Interviewer: A lone histidine sits among the tyrosines and aliphatic side chains of a helical site on Nucleolar complex protein 2 homolog, from Strongyloidea. The binder is a nanobody, numbered sequentially rather than by an antibody scheme.

The target sequence is: MTQLVKSHPEHFVSLYKSCYLGFVSNSREVTSETWPILHFMHKTFAELTVLHPNLAYPYAFVYIRQIAIHLRNAIISKKRKDMVRTIYNWQMMQCLYLWARVISKAHAVHDCEAICELTYPLTQLLHGVLK

The starting design is: QVQLVESGGGLVQAGGSLRLSCAASGITSSFLNMAWYRQDPGKQRALVARIDIFNFPDYDDSVKGRFTISRDNAKNTVHLQMNSLKPEDTAVYYCNARDPPDRTNYWGQGTQVTVSS

Predicted structure:
Amino acid sequence: MTQLVKSHPEHFVSLYKSCYLGFVSNSREVTSETWPILHFMHKTFAELTVLHPNLAYPYAFVYIRQIAIHLRNAIISKKRKDMVRTIYNWQMMQCLYLWARVISKAHAVHDCEAICELTYPLTQLLHGVLK
Amino acid sequence: QVQLVESGGGLVQAGGSLRLSCAASGITSSFLNMAWYRQDPGKQRALVARIDIFNFPDYDDSVKGRFTISRDNAKNTVHLQMNSLKPEDTAVYYCNARDPPDRTNYWGQGTQVTVSS
Repeated sequence: MTQLVKSHPEHFVSLYKSCYLGFVSNSREVTSETWPILHFMHKTFAELTVLHPNLAYPYAFVYIRQIAIHLRNAIISKKRKDMVRTIYNWQMMQCLYLWARVISKAHAVHDCEAICELTYPLTQLLHGVLK
Repeated sequence: QVQLVESGGGLVQAGGSLRLSCAASGITSSFLNMAWYRQDPGKQRALVARIDIFNFPDYDDSVKGRFTISRDNAKNTVHLQMNSLKPEDTAVYYCNARDPPDRTNYWGQGTQVTVSS
């Protein structure tokens, strides 16, 4: 699979999106049943990102920006502070952790400069969340 | 081939309820920002409700408390439960799917909702 995706960039983008969006879908609940899936997805997604960092970058940028928009909207909306805010906090922490793992791996690998450029936006997001 | 097919429209008396469904094929709807829009004759389509990939719903003020958007991932469908319908809710309702990274935007053909006095 990895070798085939490496030589066929059109298939990479489809797989990359499906992996992230599958992670988002599975991260709504963190249970003993979902945790092994989430752990596998963290590893797999980080590996995919550094496989084709220039193809991944536009998607990574938009997905991180979407997290930022949602966290800001959740803070502003009065209807969202009770139940929805609790769900978004856990899911958003899992997504932020995923991207932190991805960017950390990119710093350890050659030719991942595009992904490393996302360090500052992610750091700003993490700073905003921890306040 | 990507298709969005709306159903569940029709004629209903004021105060009644309808449930709209949007069946997606050729795409996985849980991977997309999904929305319902409505359009009066001669006007632009207006957002009614949306649900993003994090399952966070958002509503136009005119329908808050009356309409509920939801997903059924097993059936690859998105629903709009419309309660306490008013004559001003009369419109063609469209299902919309957006994939922001690819800048793609898919529309259904629409379903008519008519609310009589």

How do they meet?

Designer: All structures and binding effects here are computed, and none has been tested experimentally. In the binder's CDR2, Asp52 hydrogen-bonds to that histidine, target His70, with Phe54 and Phe56 alongside. CDR1 touches target Leu21, while in CDR3 Asp99 forms a salt bridge with target Lys17.

Interviewer: How would Asp58Ala with Pro101Leu change engagement with the target?

Designer: It is predicted to weaken engagement greatly. Asp58, in CDR2, has no steady target contact, whereas Pro101, in CDR3, rests on target Tyr59 and Val62. The mutant has no reliable pose, and either swap could be responsible.

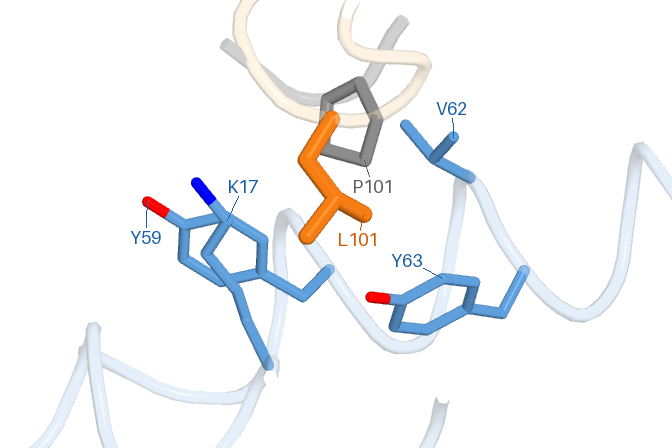
Pro101Leu near target Tyr59 and Val62, with the old side chain gray, the new one orange and target residues blue. These views use one predicted model apiece and draw its polar contacts as dashes; the discussion ignores those that don't recur across predictions.

Interviewer: Does Asp52Asn help or hurt?

Designer: It hurts badly in the prediction. Asp52 touches and hydrogen-bonds to target His70, but with asparagine no dependable pose emerges. The two are nearly the same size, so the negative charge probably matters.

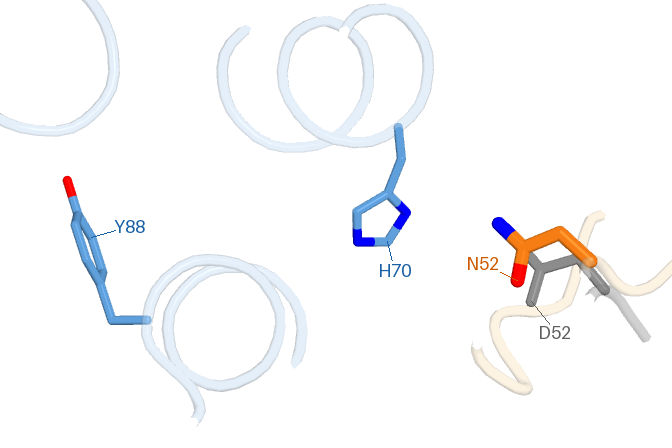
Asp52Asn beside target His70 and Tyr88.

Interviewer: Does Phe31Ser with Pro101Met tend to improve or spoil binding?

Designer: It seems to do neither in the model, so the starting sequence remains the working design. In CDR1, Phe31 lies against target Ser18 and Leu21, while serine only grazes Lys17 and Leu21. Met101 keeps proline's partners and adds target Pro58, so a gain may offset a loss.

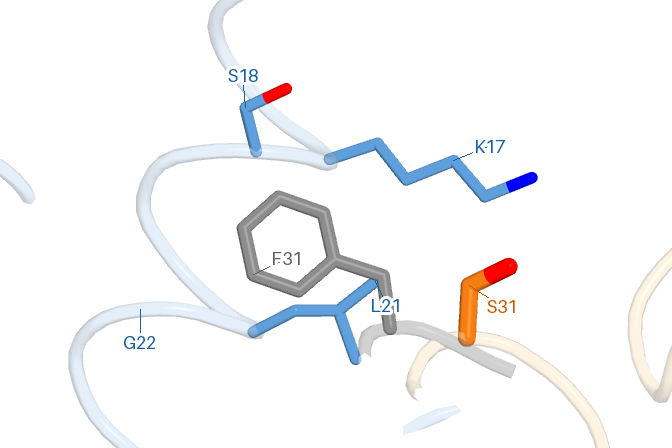
Phe31Ser with target Lys17, Ser18 and Leu21.

Interviewer: If we swap in Phe31Tyr and Phe54Gln, does the binder hold on differently?

Designer: Yes, it is expected to lose hold, and its placement becomes uncertain. Phe54 nestles among target Val24, His70, Gln91, Met92 and Cys95. A flexible, polar glutamine plausibly suits that largely nonpolar pocket less well, though the hydroxyl added at 31 could contribute.

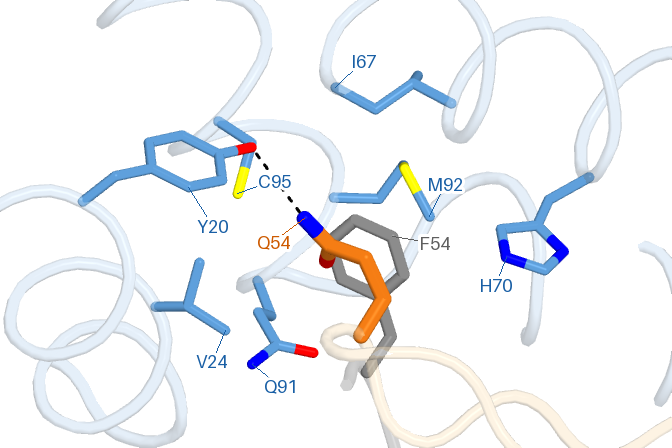
Phe54Gln among target Val24, His70, Met92 and Cys95.

Interviewer: Is Pro101Ile harmful or helpful?

Designer: Very harmful, by prediction. Proline's fit against target Tyr59 and Val62 gives way to no trustworthy pose. Isoleucine is also nonpolar, so I suspect its branched shape or the loss of proline's backbone restraint.

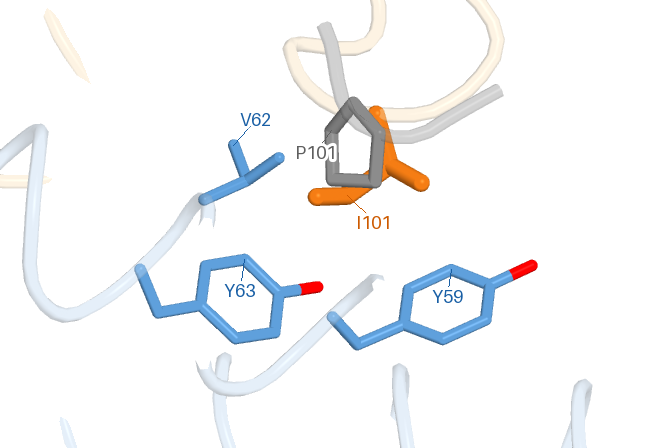
Pro101Ile near target Tyr59, Val62 and Tyr63.

Interviewer: What would Asp52Gly with Asp102Thr do to engagement?

Designer: Computed engagement drops sharply, leaving no clear pose. Glycine has no side chain to bond with target His70. Asp102, in CDR3, only brushes target Tyr59, so position 52 is the likelier cause.

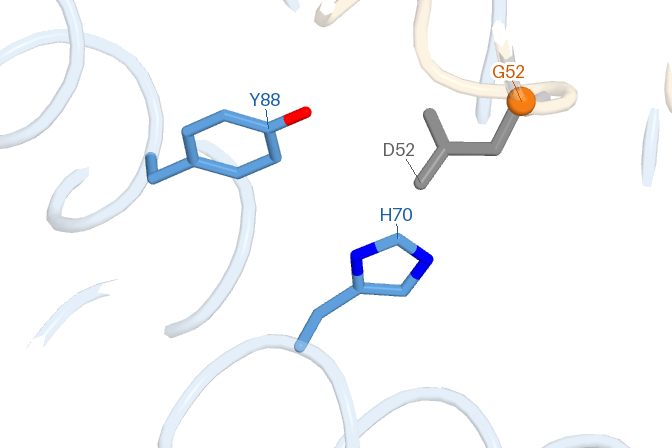
Asp52Gly laid onto the earlier design's pose, with target His70 and Tyr88.

Interviewer: Do Asp52Ser and Asn55Val help or hurt?

Designer: They are predicted to hurt a great deal, and the model cannot place the mutant confidently. Serine is shorter than the aspartate that reaches target His70, and uncharged. Valine replaces a polar CDR2 residue lying against target Arg28, and its share of the loss is unknown.

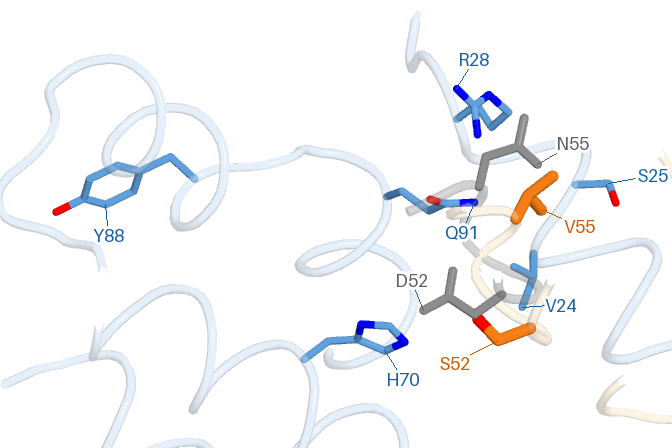
Asp52Ser and Asn55Val with target Arg28, His70 and Tyr88.

Interviewer: Would Pro101Tyr improve or spoil binding?

Designer: It tends to spoil predicted binding, though less severely than isoleucine. No convincing pose remains. A large aromatic ring may fit poorly where compact proline meets target Tyr59 and Val62.

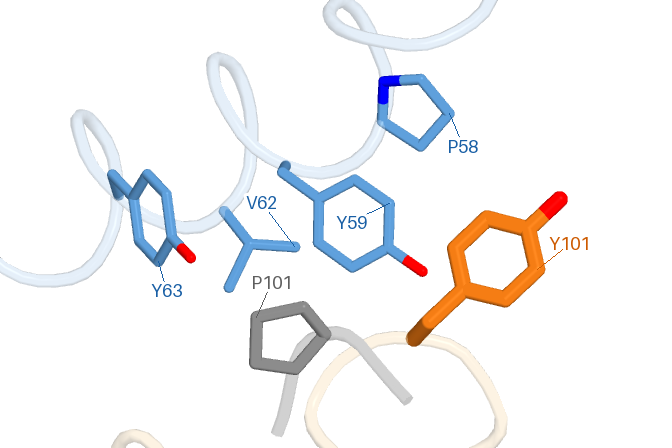
Pro101Tyr near target Pro58, Tyr59 and Val62.

Interviewer: With Pro101Leu and Arg103His, is the hold any different?

Designer: Yes, the modelled hold is far weaker, with no settled pose. Arg103, in CDR3, makes no lasting target contact. Both leucine mutants fare badly with different accompanying swaps, which points toward disturbing proline's seat on target Tyr59 and Val62.

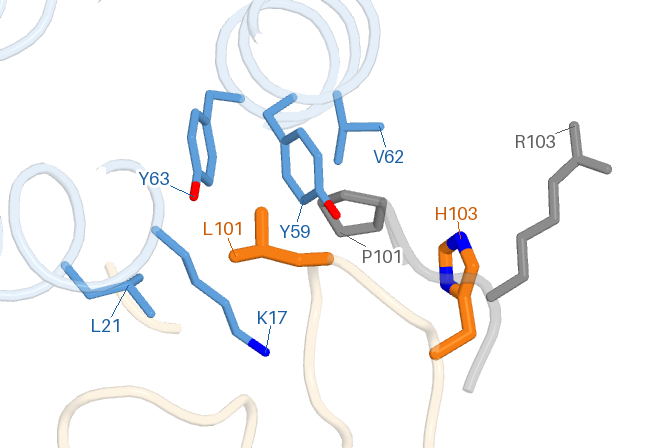
Pro101Leu and Arg103His with target Lys17, Tyr59 and Val62.

Interviewer: Are Asp52Ser and Asp102Ser harmful or helpful?

Designer: Strongly harmful, the prediction suggests, and the pose is unresolved. The swaps remove the carboxylate bonded to target His70 and the one skimming Tyr59. Losing Asp52 is the common thread with several earlier mutants, so I suspect it again.

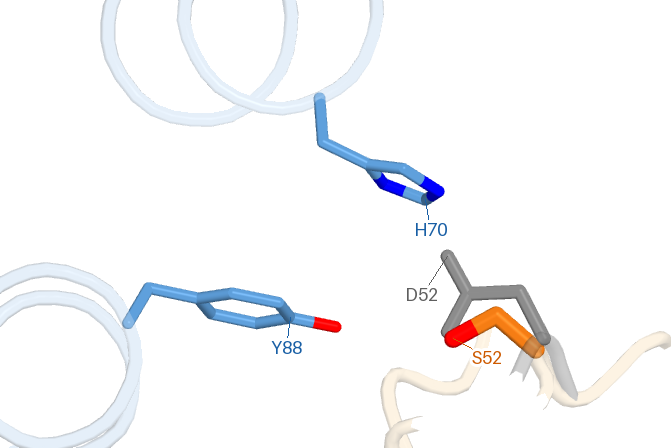
Asp52Ser laid onto the earlier design's pose, beside target His70 and Tyr88.

Interviewer: How would Leu32Met with Phe54Tyr change engagement?

Designer: It strengthens predicted engagement greatly, and this becomes the working design. Tyr54 keeps phenylalanine's contacts with target Val24, His70, Met92 and Cys95, extends to Tyr20, Gln66 and Ile67, and hydrogen-bonds to Tyr20 and the backbone of Tyr63. Binder Ile53 also gains target Tyr63.

Tyrosine seems to suit a pocket that is greasy but offers polar partners for a hydroxyl. Neither leucine nor methionine at 32, in CDR1, steadily touches the target here, yet without separate mutants I cannot credit tyrosine alone.

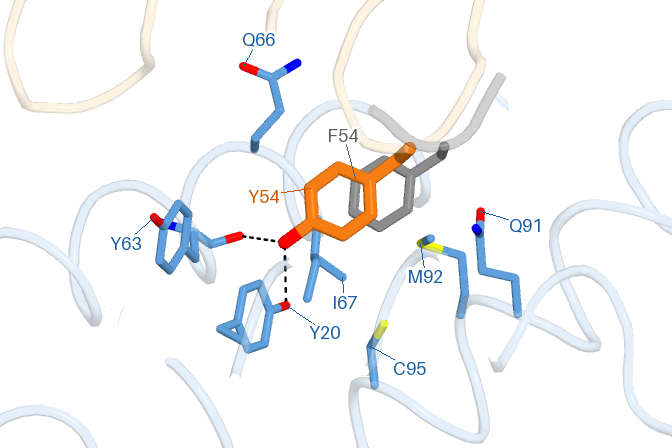
Phe54Tyr among target Tyr20, Tyr63, Ile67 and Met92.

Interviewer: Does Asn55Arg help or hurt?

Designer: It helps in the prediction, and joins the working design. Like asparagine, arginine lies against target Arg28, but now positive charges sit close together, so that contact does not explain the gain. The pose shifts: binder Ser30 meets target Lys17, and Met32 reaches Val62 and Tyr63, while binder Phe31 leaves Leu21. The benefit may come from this reseating.

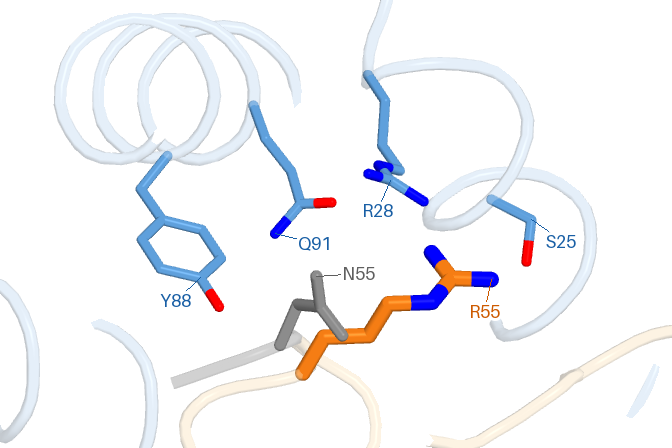
Asn55Arg near target Ser25, Arg28 and Tyr88.

Interviewer: Do Ser30Gly and Asp52Glu tend to improve or spoil binding?

Designer: They are expected to spoil it severely. Ser30, in CDR1, leans on target Lys17 and Leu21, which glycine scarcely reaches. Glu52 loses the His70 bond, and its backbone bonds to target Arg28 instead. Binder Met32 also lets go of target Val62. Glutamate keeps the charge, so aspartate's length may matter too, although glycine clouds that reading.

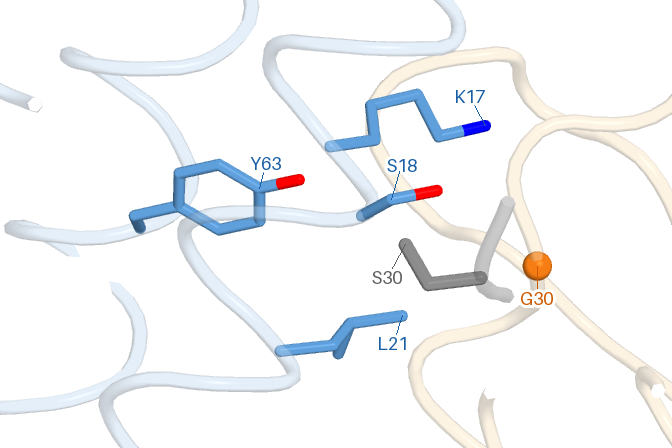
Ser30Gly with target Lys17, Ser18 and Leu21.

Interviewer: If we swap in Ser30Asn, does it hold on differently?

Designer: Not really; the computed hold is about the same, so Ser30 stays. Asparagine keeps target Leu21 and trades the Lys17 contact for a hydrogen bond to Ser18, apparently an even exchange.

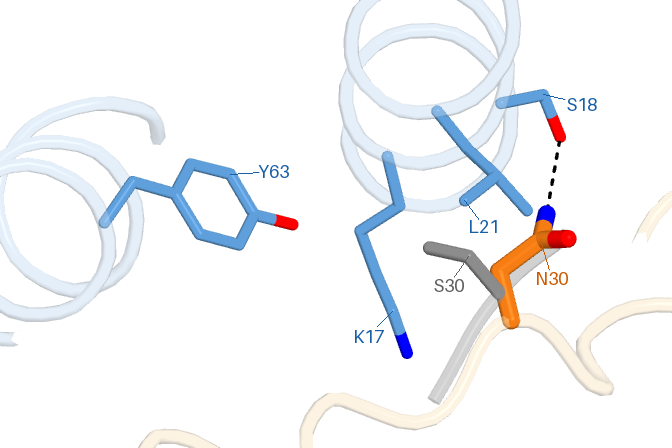
Ser30Asn with target Lys17, Ser18 and Leu21.

Interviewer: Is Asn105Gln harmful or helpful?

Designer: Neither, by prediction, and it is not kept. Neither amide at this CDR3 position has a steady target partner. Binder Asp99 gains some contact with target Lys17, to no evident benefit.

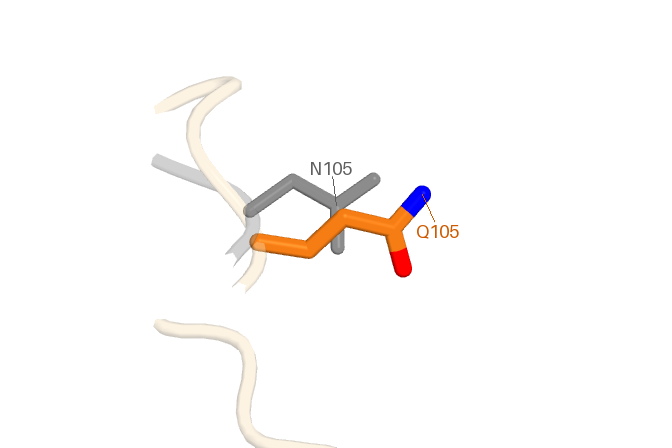
Asn105Gln, with no target residue close enough to be drawn.

Interviewer: How would Pro101Met on its own change engagement?

Designer: It weakens modelled engagement. Methionine touches target Pro58, Tyr59 and Val62, just as proline now does, but the pose moves. Binder Met32 loses target Val62 and Tyr63, while Phe31 returns to Leu21. Methionine was tolerated alongside Phe31Ser, so its cost here may lie in undoing the newer CDR1 arrangement.

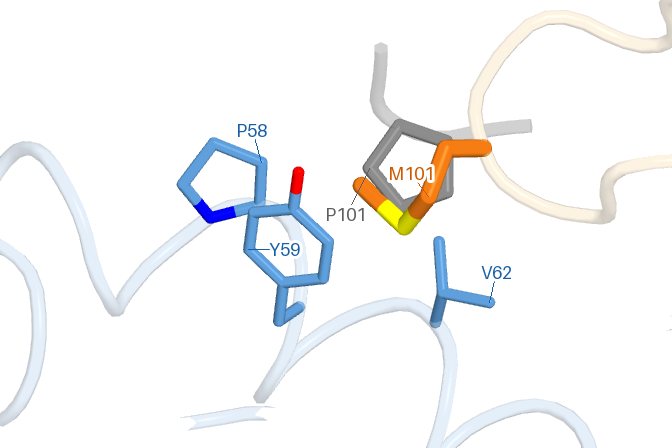
Pro101Met against target Pro58, Tyr59 and Val62.

Interviewer: Do Ser30Trp and Arg55Asp help or hurt?

Designer: They hurt predicted binding. Asp55 turns the like-charge pairing with target Arg28 into a salt bridge, which looks attractive. But bulky Trp30 keeps only target Leu21, dropping Lys17, and binder Met32 loses Val62, Tyr63 and Gln66. Those losses may outweigh the bridge, though neither swap is isolated.

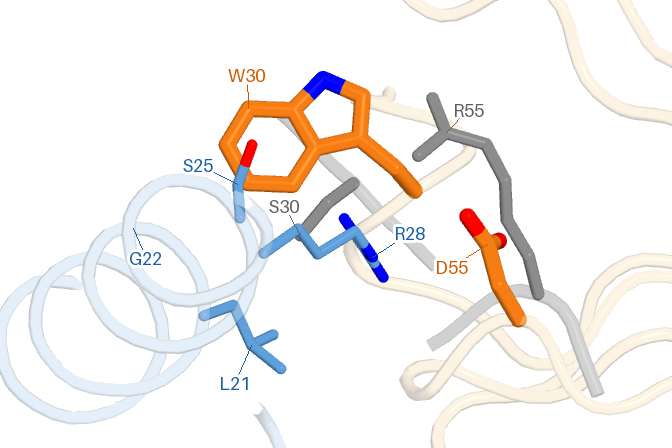
Ser30Trp and Arg55Asp, the old binder laid onto the new pose, with target Leu21 and Arg28.

Interviewer: Which design comes out best?

Designer: The one carrying Leu32Met, Phe54Tyr and Asn55Arg. It is predicted to bind far better than the start, with moderate confidence in its interface.

Its sequence is: QVQLVESGGGLVQAGGSLRLSCAASGITSSFMNMAWYRQDPGKQRALVARIDIYRFPDYDDSVKGRFTISRDNAKNTVHLQMNSLKPEDTAVYYCNARDPPDRTNYWGQGTQVTVSS

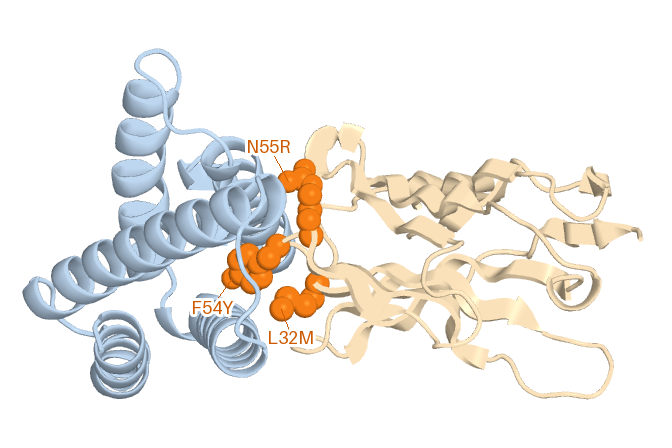
The whole final complex, target pale blue and binder pale orange, with side chains that differ from the start as orange spheres.

Interviewer: What does this target want from a binder?

Designer: The predictions favor a short acidic side chain, Asp52, facing target His70, and a hydroxyl-bearing ring, Tyr54, in the pocket by target Tyr20 and Met92. Binder Ile53 and Phe56 supply nonpolar surface on either side. They also favor compact Pro101 against target Tyr59 and Val62, with binder Asp99 and Asp102 pairing with target Lys17.

In CDR1, they favor a small polar residue at 30 and a pose that lets Met32 lie on target Val62 and Tyr63. Arginine is preferred to asparagine at 55, despite the neighboring positive charge. They argue against replacing Asp52, putting branched or aromatic side chains at 101, and valuing a new salt bridge without checking what the other loops give up.